# Side-chain recognition of small nuclear ribonucleoprotein E by a minibinder

The target was eukaryotic small nuclear ribonucleoprotein E.

Target sequence: MSGKKQQKVVIPPINLIFQYLQKQCKVYIWLYEQIDFRIEGKIRGFDEFMNVVVDEAYEISSKDGTRSEIGRILLKGDNITLISSLES

Starting binder sequence: DNLLERLVRALRERGFDEELIEAIERFVENGDEKALEEVKKYIRENRDKILELLKELYKKDEDPFYLLMAFYSLAFGLGTSEIFEEINQ

Folding the sequences together gives this model.
């Protein structure tokens, strides 16, 4: 087996997204065809199209971990490939 | 101390049914999809009462606002921008 490819779409079940929201835990969000950085922040809202409002958001460089503050943003569901929790 | 506990408290204080509260808890905690449909139906049947609670939570900068907003969005098929317009009207 060759090594795993990047950018597989792994979206958690909707109840897990609700749990992330209600716990106000920090998440990482990876975007389609963007491996140079990830978004870190708290989910504050979402809809049936998986558009997601992220607050306290930072852009985290994959190269060196540099954090760039971006505040509150809306991420279009079509661009999200992975959401994972930083907390258990 | 999480948003679910705070939302449940807000709902009880305003006399919402325990059936709604139990359905919210079943969905969020266990992924019970039938419970989600029950929550959505209740929200659709009580639109004005729920919308008023959303406005109150938003004005107070209360964290349960976000959780309730997500359920409201699913119930009405609305995007986040549309919901903010409704609560700011």
């Amino acid at each position: 087996m060759s090594g795993k490819k990047q950018q597989k779409v792994v979206i958690p079940p909707i109840n897990l997204i609700f749990q992330y929201l209600q716990k106000q835990c920090k998440v990482y969000i990876w975007l389609y065809e963007q491996i140079d950085f990830r978004i870190e922040g708290k989910i504050r809202g979402f809809d049936e199209f998986m558009n997601v409002v992220v607050d306290e958001a930072y852009e985290i460089s994959s190269k060196d971990g540099t954090r760039s503050e971006i505040g509150r943003i809306l991420l279009k569901g079509d661009n999200i490939t992975l959401i994972s929790s930083l907390e258990s | 101390d999480n948003l679910l506990e705070r939302l449940v408290r807000a709902l009880r204080e305003r006399g919402f049914d325990e059936e709604l509260i139990e359905a919210i808890e079943r969905f969020v905690e266990n992924g019970d999809e039938k419970a989600l449909e029950e929550v959505k139906k209740y929200i659709r049947e009580n639109r004005d009462k729920i919308l008023e609670l959303l406005k109150e939570l938003y004005k107070k900068d209360e964290d349960p606002f976000y959780l309730l907003m997500a359920f409201y969005s699913l119930a009405f098929g609305l995007g986040t921008s549309e919901i903010f317009e409704e609560i700011n009207q």

All structures and outcomes here were computed, so the comparisons reflect predicted interface scores and not measured affinities.

## Around the target's Gln22 and Arg44

The first mutant combined L3H/L4Y/M69L/A70E. In the binder's first helix, Leu3 lay against the target's Leu21, Gln22 and Gln24, and Leu4 against Gln22. In its fourth helix, Ala70 rested on the target's Phe18 and Phe46, while Met69 made no lasting contact. The mutant scored far below the starting design, and no reliable complex could be modelled. A carboxylate pressed against two aromatic rings was a plausible cause, but the four replacements could not be judged separately.

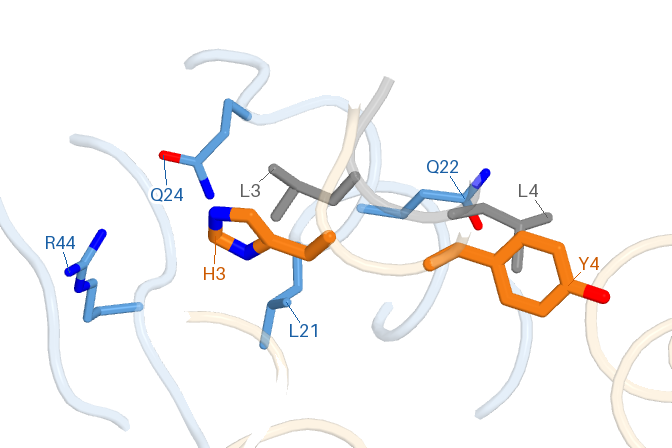
L3H and L4Y beside the target's Leu21, Gln22, Gln24 and Arg44, with old side chains in gray, new ones in orange and target residues in blue. Only one of the repeated predictions is pictured each time, with dashes for its possible hydrogen bonds; only those that persist from model to model count as bonds in the text.

D63P replaced a fourth-helix aspartate that only grazed the target's Arg44. The score was essentially unchanged, so the starting sequence remained the working design. Proline grazed Arg44 too, which suggested that the aspartate's charge contributed little at this stage.

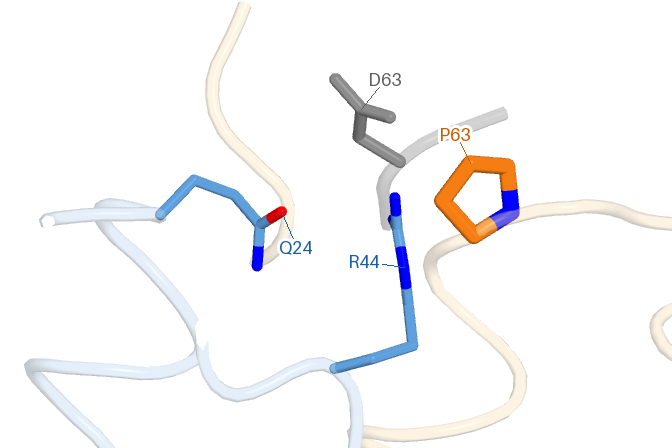
D63P near the target's Gln24 and Arg44.

L3I exchanged the leucine lying on the target's Leu21, Gln22 and Gln24 for its isomer. This mutant was a far better predicted binder and became the working design. Ile3 touched the same three residues, so the contacts did not explain the gain. Branching closer to the backbone may have fitted the same nonpolar bulk more neatly against the end of the target's helix.

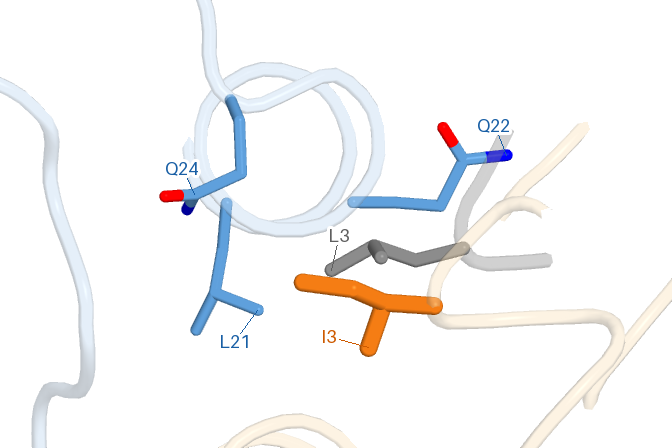
L3I beside the target's Leu21, Gln22 and Gln24.

## The target's Phe18 and the acidic pair Asp47 and Glu48

F27N/L67V/L74K/L78W altered three binder residues that met the target's Phe18. Of these, Phe27 in the second helix also touched the target's Ile14 and Asn15, while Leu67 and Leu74 in the fourth reached Leu21 and Glu48, respectively. Leu78, in a binder loop, brushed the target's Asp47, Glu48 and Phe49. The combination was far inferior by the score and gave no dependable binding arrangement. Loss of nonpolar cover around Phe18 probably contributed, although no single replacement could be blamed.

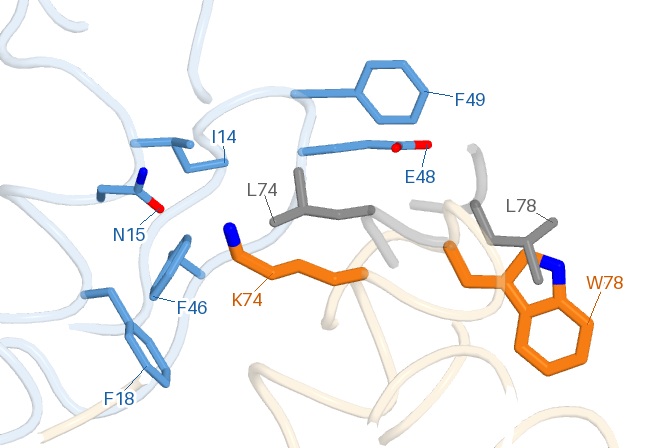
L74K and L78W with the target's Ile14, Asn15, Phe18, Phe46, Glu48 and Phe49.

T80S removed a methyl group from a fifth-helix threonine that hydrogen-bonded to the target's Asp47 through both backbone and side chain. It scored far below the working design. The binder shifted, and Ser80 scarcely reached Asp47. The binder's Ser73 gained packing and a hydrogen bond with the target's Phe46, but three binder-to-target contacts vanished: a salt bridge that Asp63 had by then formed with Arg44, Tyr66 on Gly45, and Leu67 on Leu21. In this sequence, the methyl may have helped orient the hydroxyl toward Asp47.

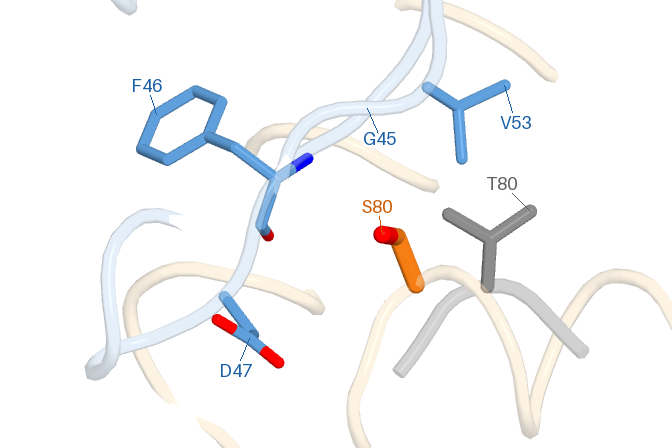
T80S, with the old binder laid onto the new pose, near the target's Gly45, Phe46, Asp47 and Val53.

## The helical face around the target's Asn15

F27Y/F76M/L78K/T80S placed the same serine among three other replacements. Beforehand, the binder's Phe27 covered the target's Ile14, Asn15 and Phe18, and its Phe76 had no persistent partner. Its Leu78 skimmed target residues 47 to 49, and its Thr80 bonded to Asp47. The mutant was superior by the score, and all four replacements entered the working design.

Tyr27 lost contact with Ile14 but stayed on Asn15 and Phe18. It also made two hydrogen bonds with Asn15, one from its own backbone and one from its hydroxyl to the target's backbone. Met76 and Lys78 engaged the target no more than their predecessors had. Ser80 now kept both bonds to Asp47 and nestled against it, so its effect evidently depended on the surrounding sequence. The tyrosine's bonds offered a likely reason for the gain, but F27Y was never tested alone.

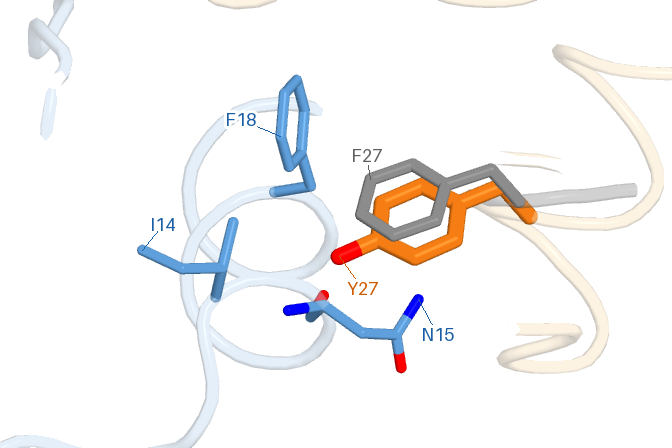
F27Y beside the target's Ile14, Asn15 and Phe18.

G31S added a side chain to a binder loop glycine that lightly touched the target's Asn15. The result was a far poorer predicted binder. Ser31 formed a hydrogen bond to Asn15, so the contacts did not account for the decline. The loop may have needed a backbone conformation that glycine adopts more easily.

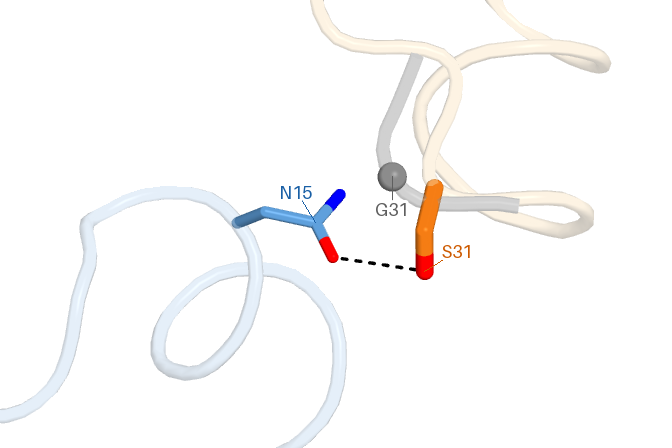
G31S next to the target's Asn15.

Y27W enlarged the binder ring that lay on the target's Phe18 and Asn15, at the position doubly bonded to Asn15. It scored below the working design. Trp27 retained the packing and the bond from its own backbone, and also reached the target's Ile14. The bond to the backbone of Asn15 was gone, however, and the added surface apparently did not compensate.

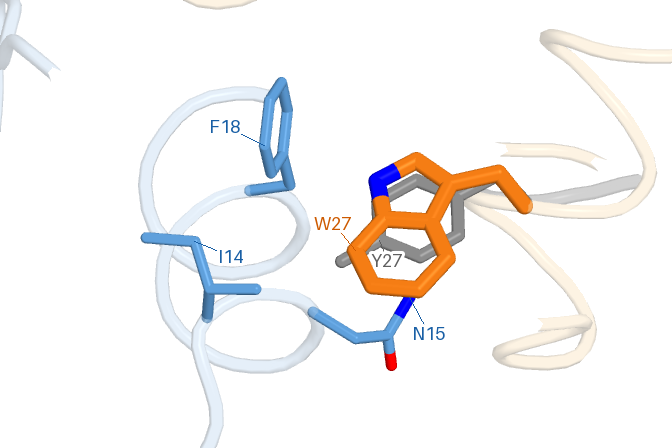
Y27W with the target's Ile14, Asn15 and Phe18.

## The aromatic centre and its margins

E62D/F71A/K78G/G79A changed the binder's fourth helix and the following loop. Glu62 had formed salt bridges with the target's Arg44 and Arg72, and Phe71 had leaned on its Phe18. Lys78 and Gly79 made only glancing contact around the target's Asp47 and Phe49. The mutant was far inferior by the score and could not be placed reliably on the target. A shorter acid, a missing ring and altered loop flexibility could each have contributed.

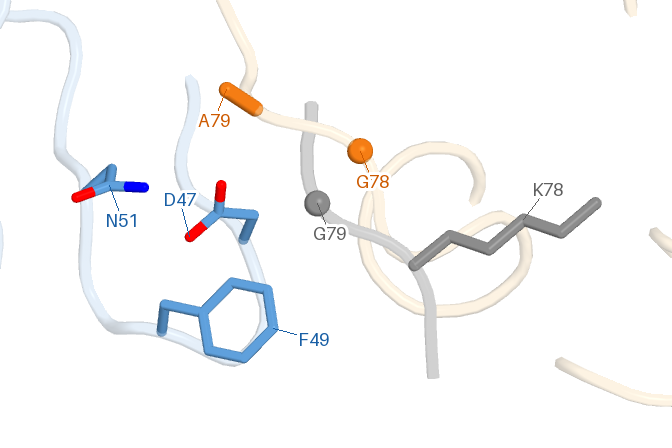
G79A and K78G near the target's Asp47, Phe49 and Asn51.

A70V added two methyl groups to the alanine seated on the target's Phe18 and Phe46. This mutant scored far below the working design, with no convincing complex. Since valine is also nonpolar, crowding was the likelier explanation, perhaps compounded by its lower helix propensity. The earlier mutant containing Glu70 was consistent with a site that had little spare room.

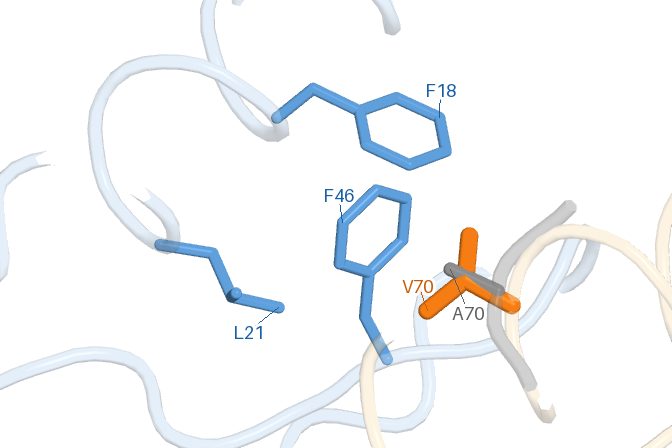
A70V beside the target's Phe18, Leu21 and Phe46.

I3N put an amide in place of the isoleucine, which now touched the target's Gln22 and Gln24. A far poorer predicted binder resulted. Asn3 kept only Gln22, which the binder's Asn2 also came to touch, and the binder's Glu62 lost its salt bridges to the target's Arg44 and Arg72. A well-fitted nonpolar side chain at position 3 may therefore have steadied contacts elsewhere.

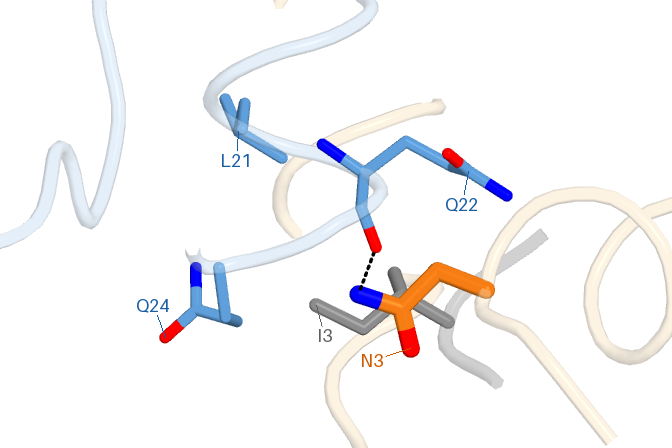
I3N with the target's Leu21, Gln22 and Gln24.

## The target's Arg44 strand and the neighbouring helix

S73D replaced a fourth-helix serine that sat against the target's Asp47 and hydrogen-bonded to the backbone of Glu48. By the score it was far inferior, and its position on the target was uncertain. Repulsion between the new carboxylate and these two acidic residues was the probable reason.

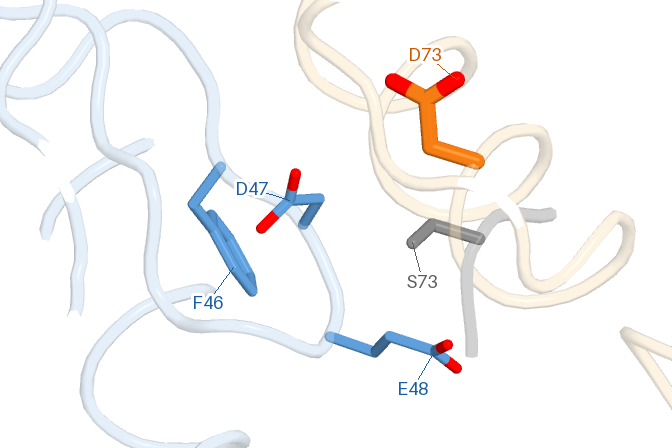
S73D near the target's Phe46, Asp47 and Glu48.

Y66Q removed a fourth-helix ring that lay over the target's Arg44 and Gly45. The mutant scored far below the working design and yielded no trustworthy complex. A flat ring can cover the backbone left exposed at a glycine, and flexible, polar glutamine presumably could not supply that surface.

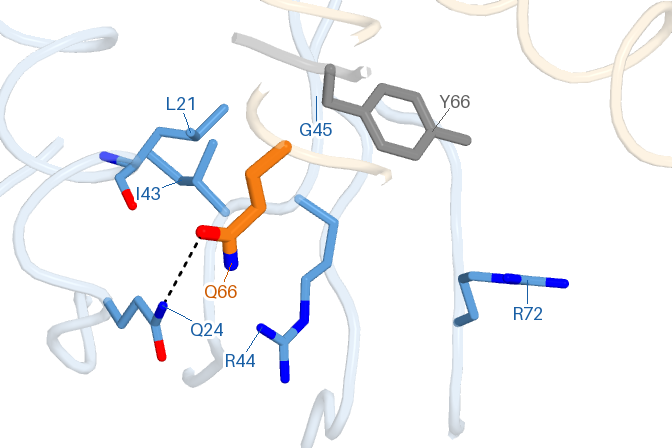
Y66Q with target residues including Arg44, Gly45 and Arg72.

D63E lengthened by one methylene the binder aspartate that was salt-bridged to the target's Arg44. This mutant was a better predicted binder and became the working design. Glu63 preserved the salt bridge and also lay against the arginine, suggesting that its extra reach added packing to the charge pairing.

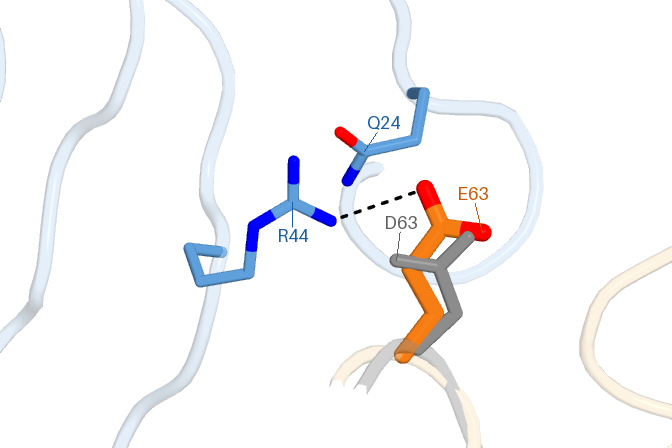
D63E beside the target's Gln24 and Arg44.

Y27T substituted a small hydroxyl-bearing residue for the tyrosine that covered the target's Asn15 and Phe18 and bonded twice to Asn15. It was inferior by the score. Thr27 touched only Phe18. The binder's Leu74 gained contact with the target's Ile14, but its Val28 lost a backbone hydrogen bond to Gln19. Together with the tryptophan result, this suggested that the site favored a hydroxyl held out at the end of a ring.

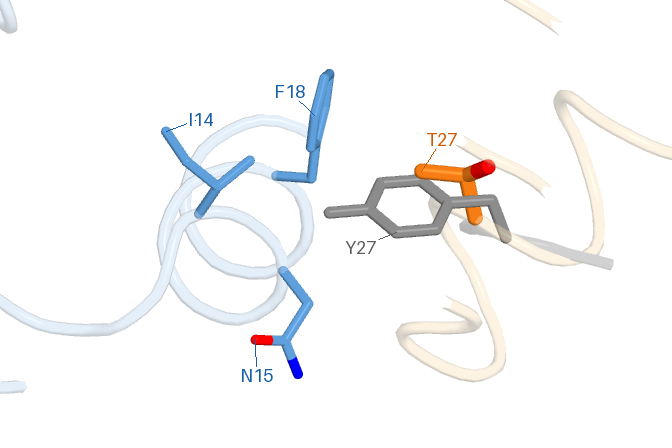
Y27T with the target's Ile14, Asn15 and Phe18.

E62D, this time alone, shortened the glutamate that now rested on the target's Arg44 and paired with its Arg72. The mutant scored far below the working design. Asp62 kept the Arg72 salt bridge but no longer lay on Arg44. As at position 63, length appeared to matter in addition to charge.

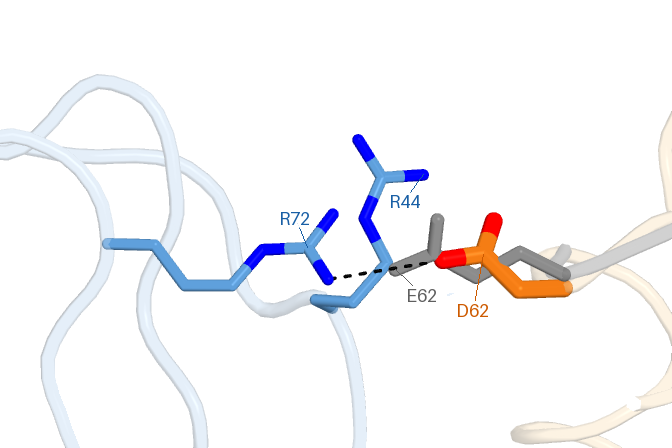
E62D near the target's Arg44 and Arg72.

## The assembled interface

The best design carried L3I/F27Y/D63E/F76M/L78K/T80S. It was a far better predicted binder than the starting design, and its interface was modelled with confidence.

Final binder sequence: DNILERLVRALRERGFDEELIEAIERYVENGDEKALEEVKKYIRENRDKILELLKELYKKDEEPFYLLMAFYSLAMGKGSSEIFEEINQ

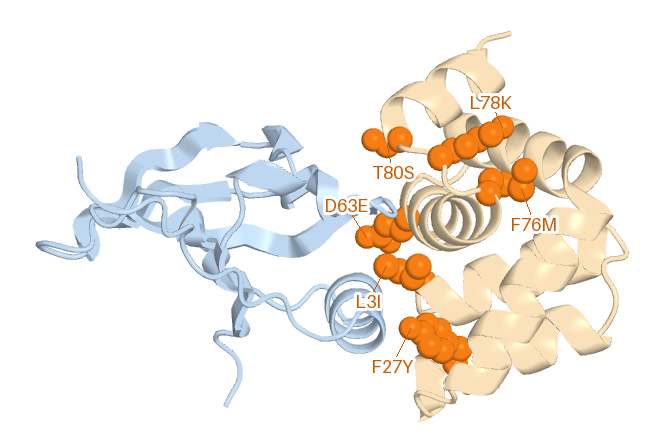
The whole final complex, with the target in pale blue, the binder in pale orange and side chains that differ from the start as orange spheres.

The predictions favored a nonpolar centre in which the binder's Leu67, Ala70, Phe71 and Leu74 gathered around the target's Phe18. Only position 70 was probed alone, and small alanine suited it. On the target's helix, they favored isoleucine at binder position 3, against Gln22, and tyrosine at 27, bonded to Asn15. Along the target's strand, they favored glutamates at binder positions 62 and 63, long enough to lie on Arg44, an aromatic ring at 66, and small, neutral hydroxyl residues at 73 and 80 beside Asp47. The choice of serine or threonine at 80 depended on context.

The changes to avoid in the binder, by these predictions, were added bulk at 70, an acid at 73, a shorter acid at 62, a polar amide at 3 or 66, and serine in place of Gly31, even though it offered a new hydrogen bond.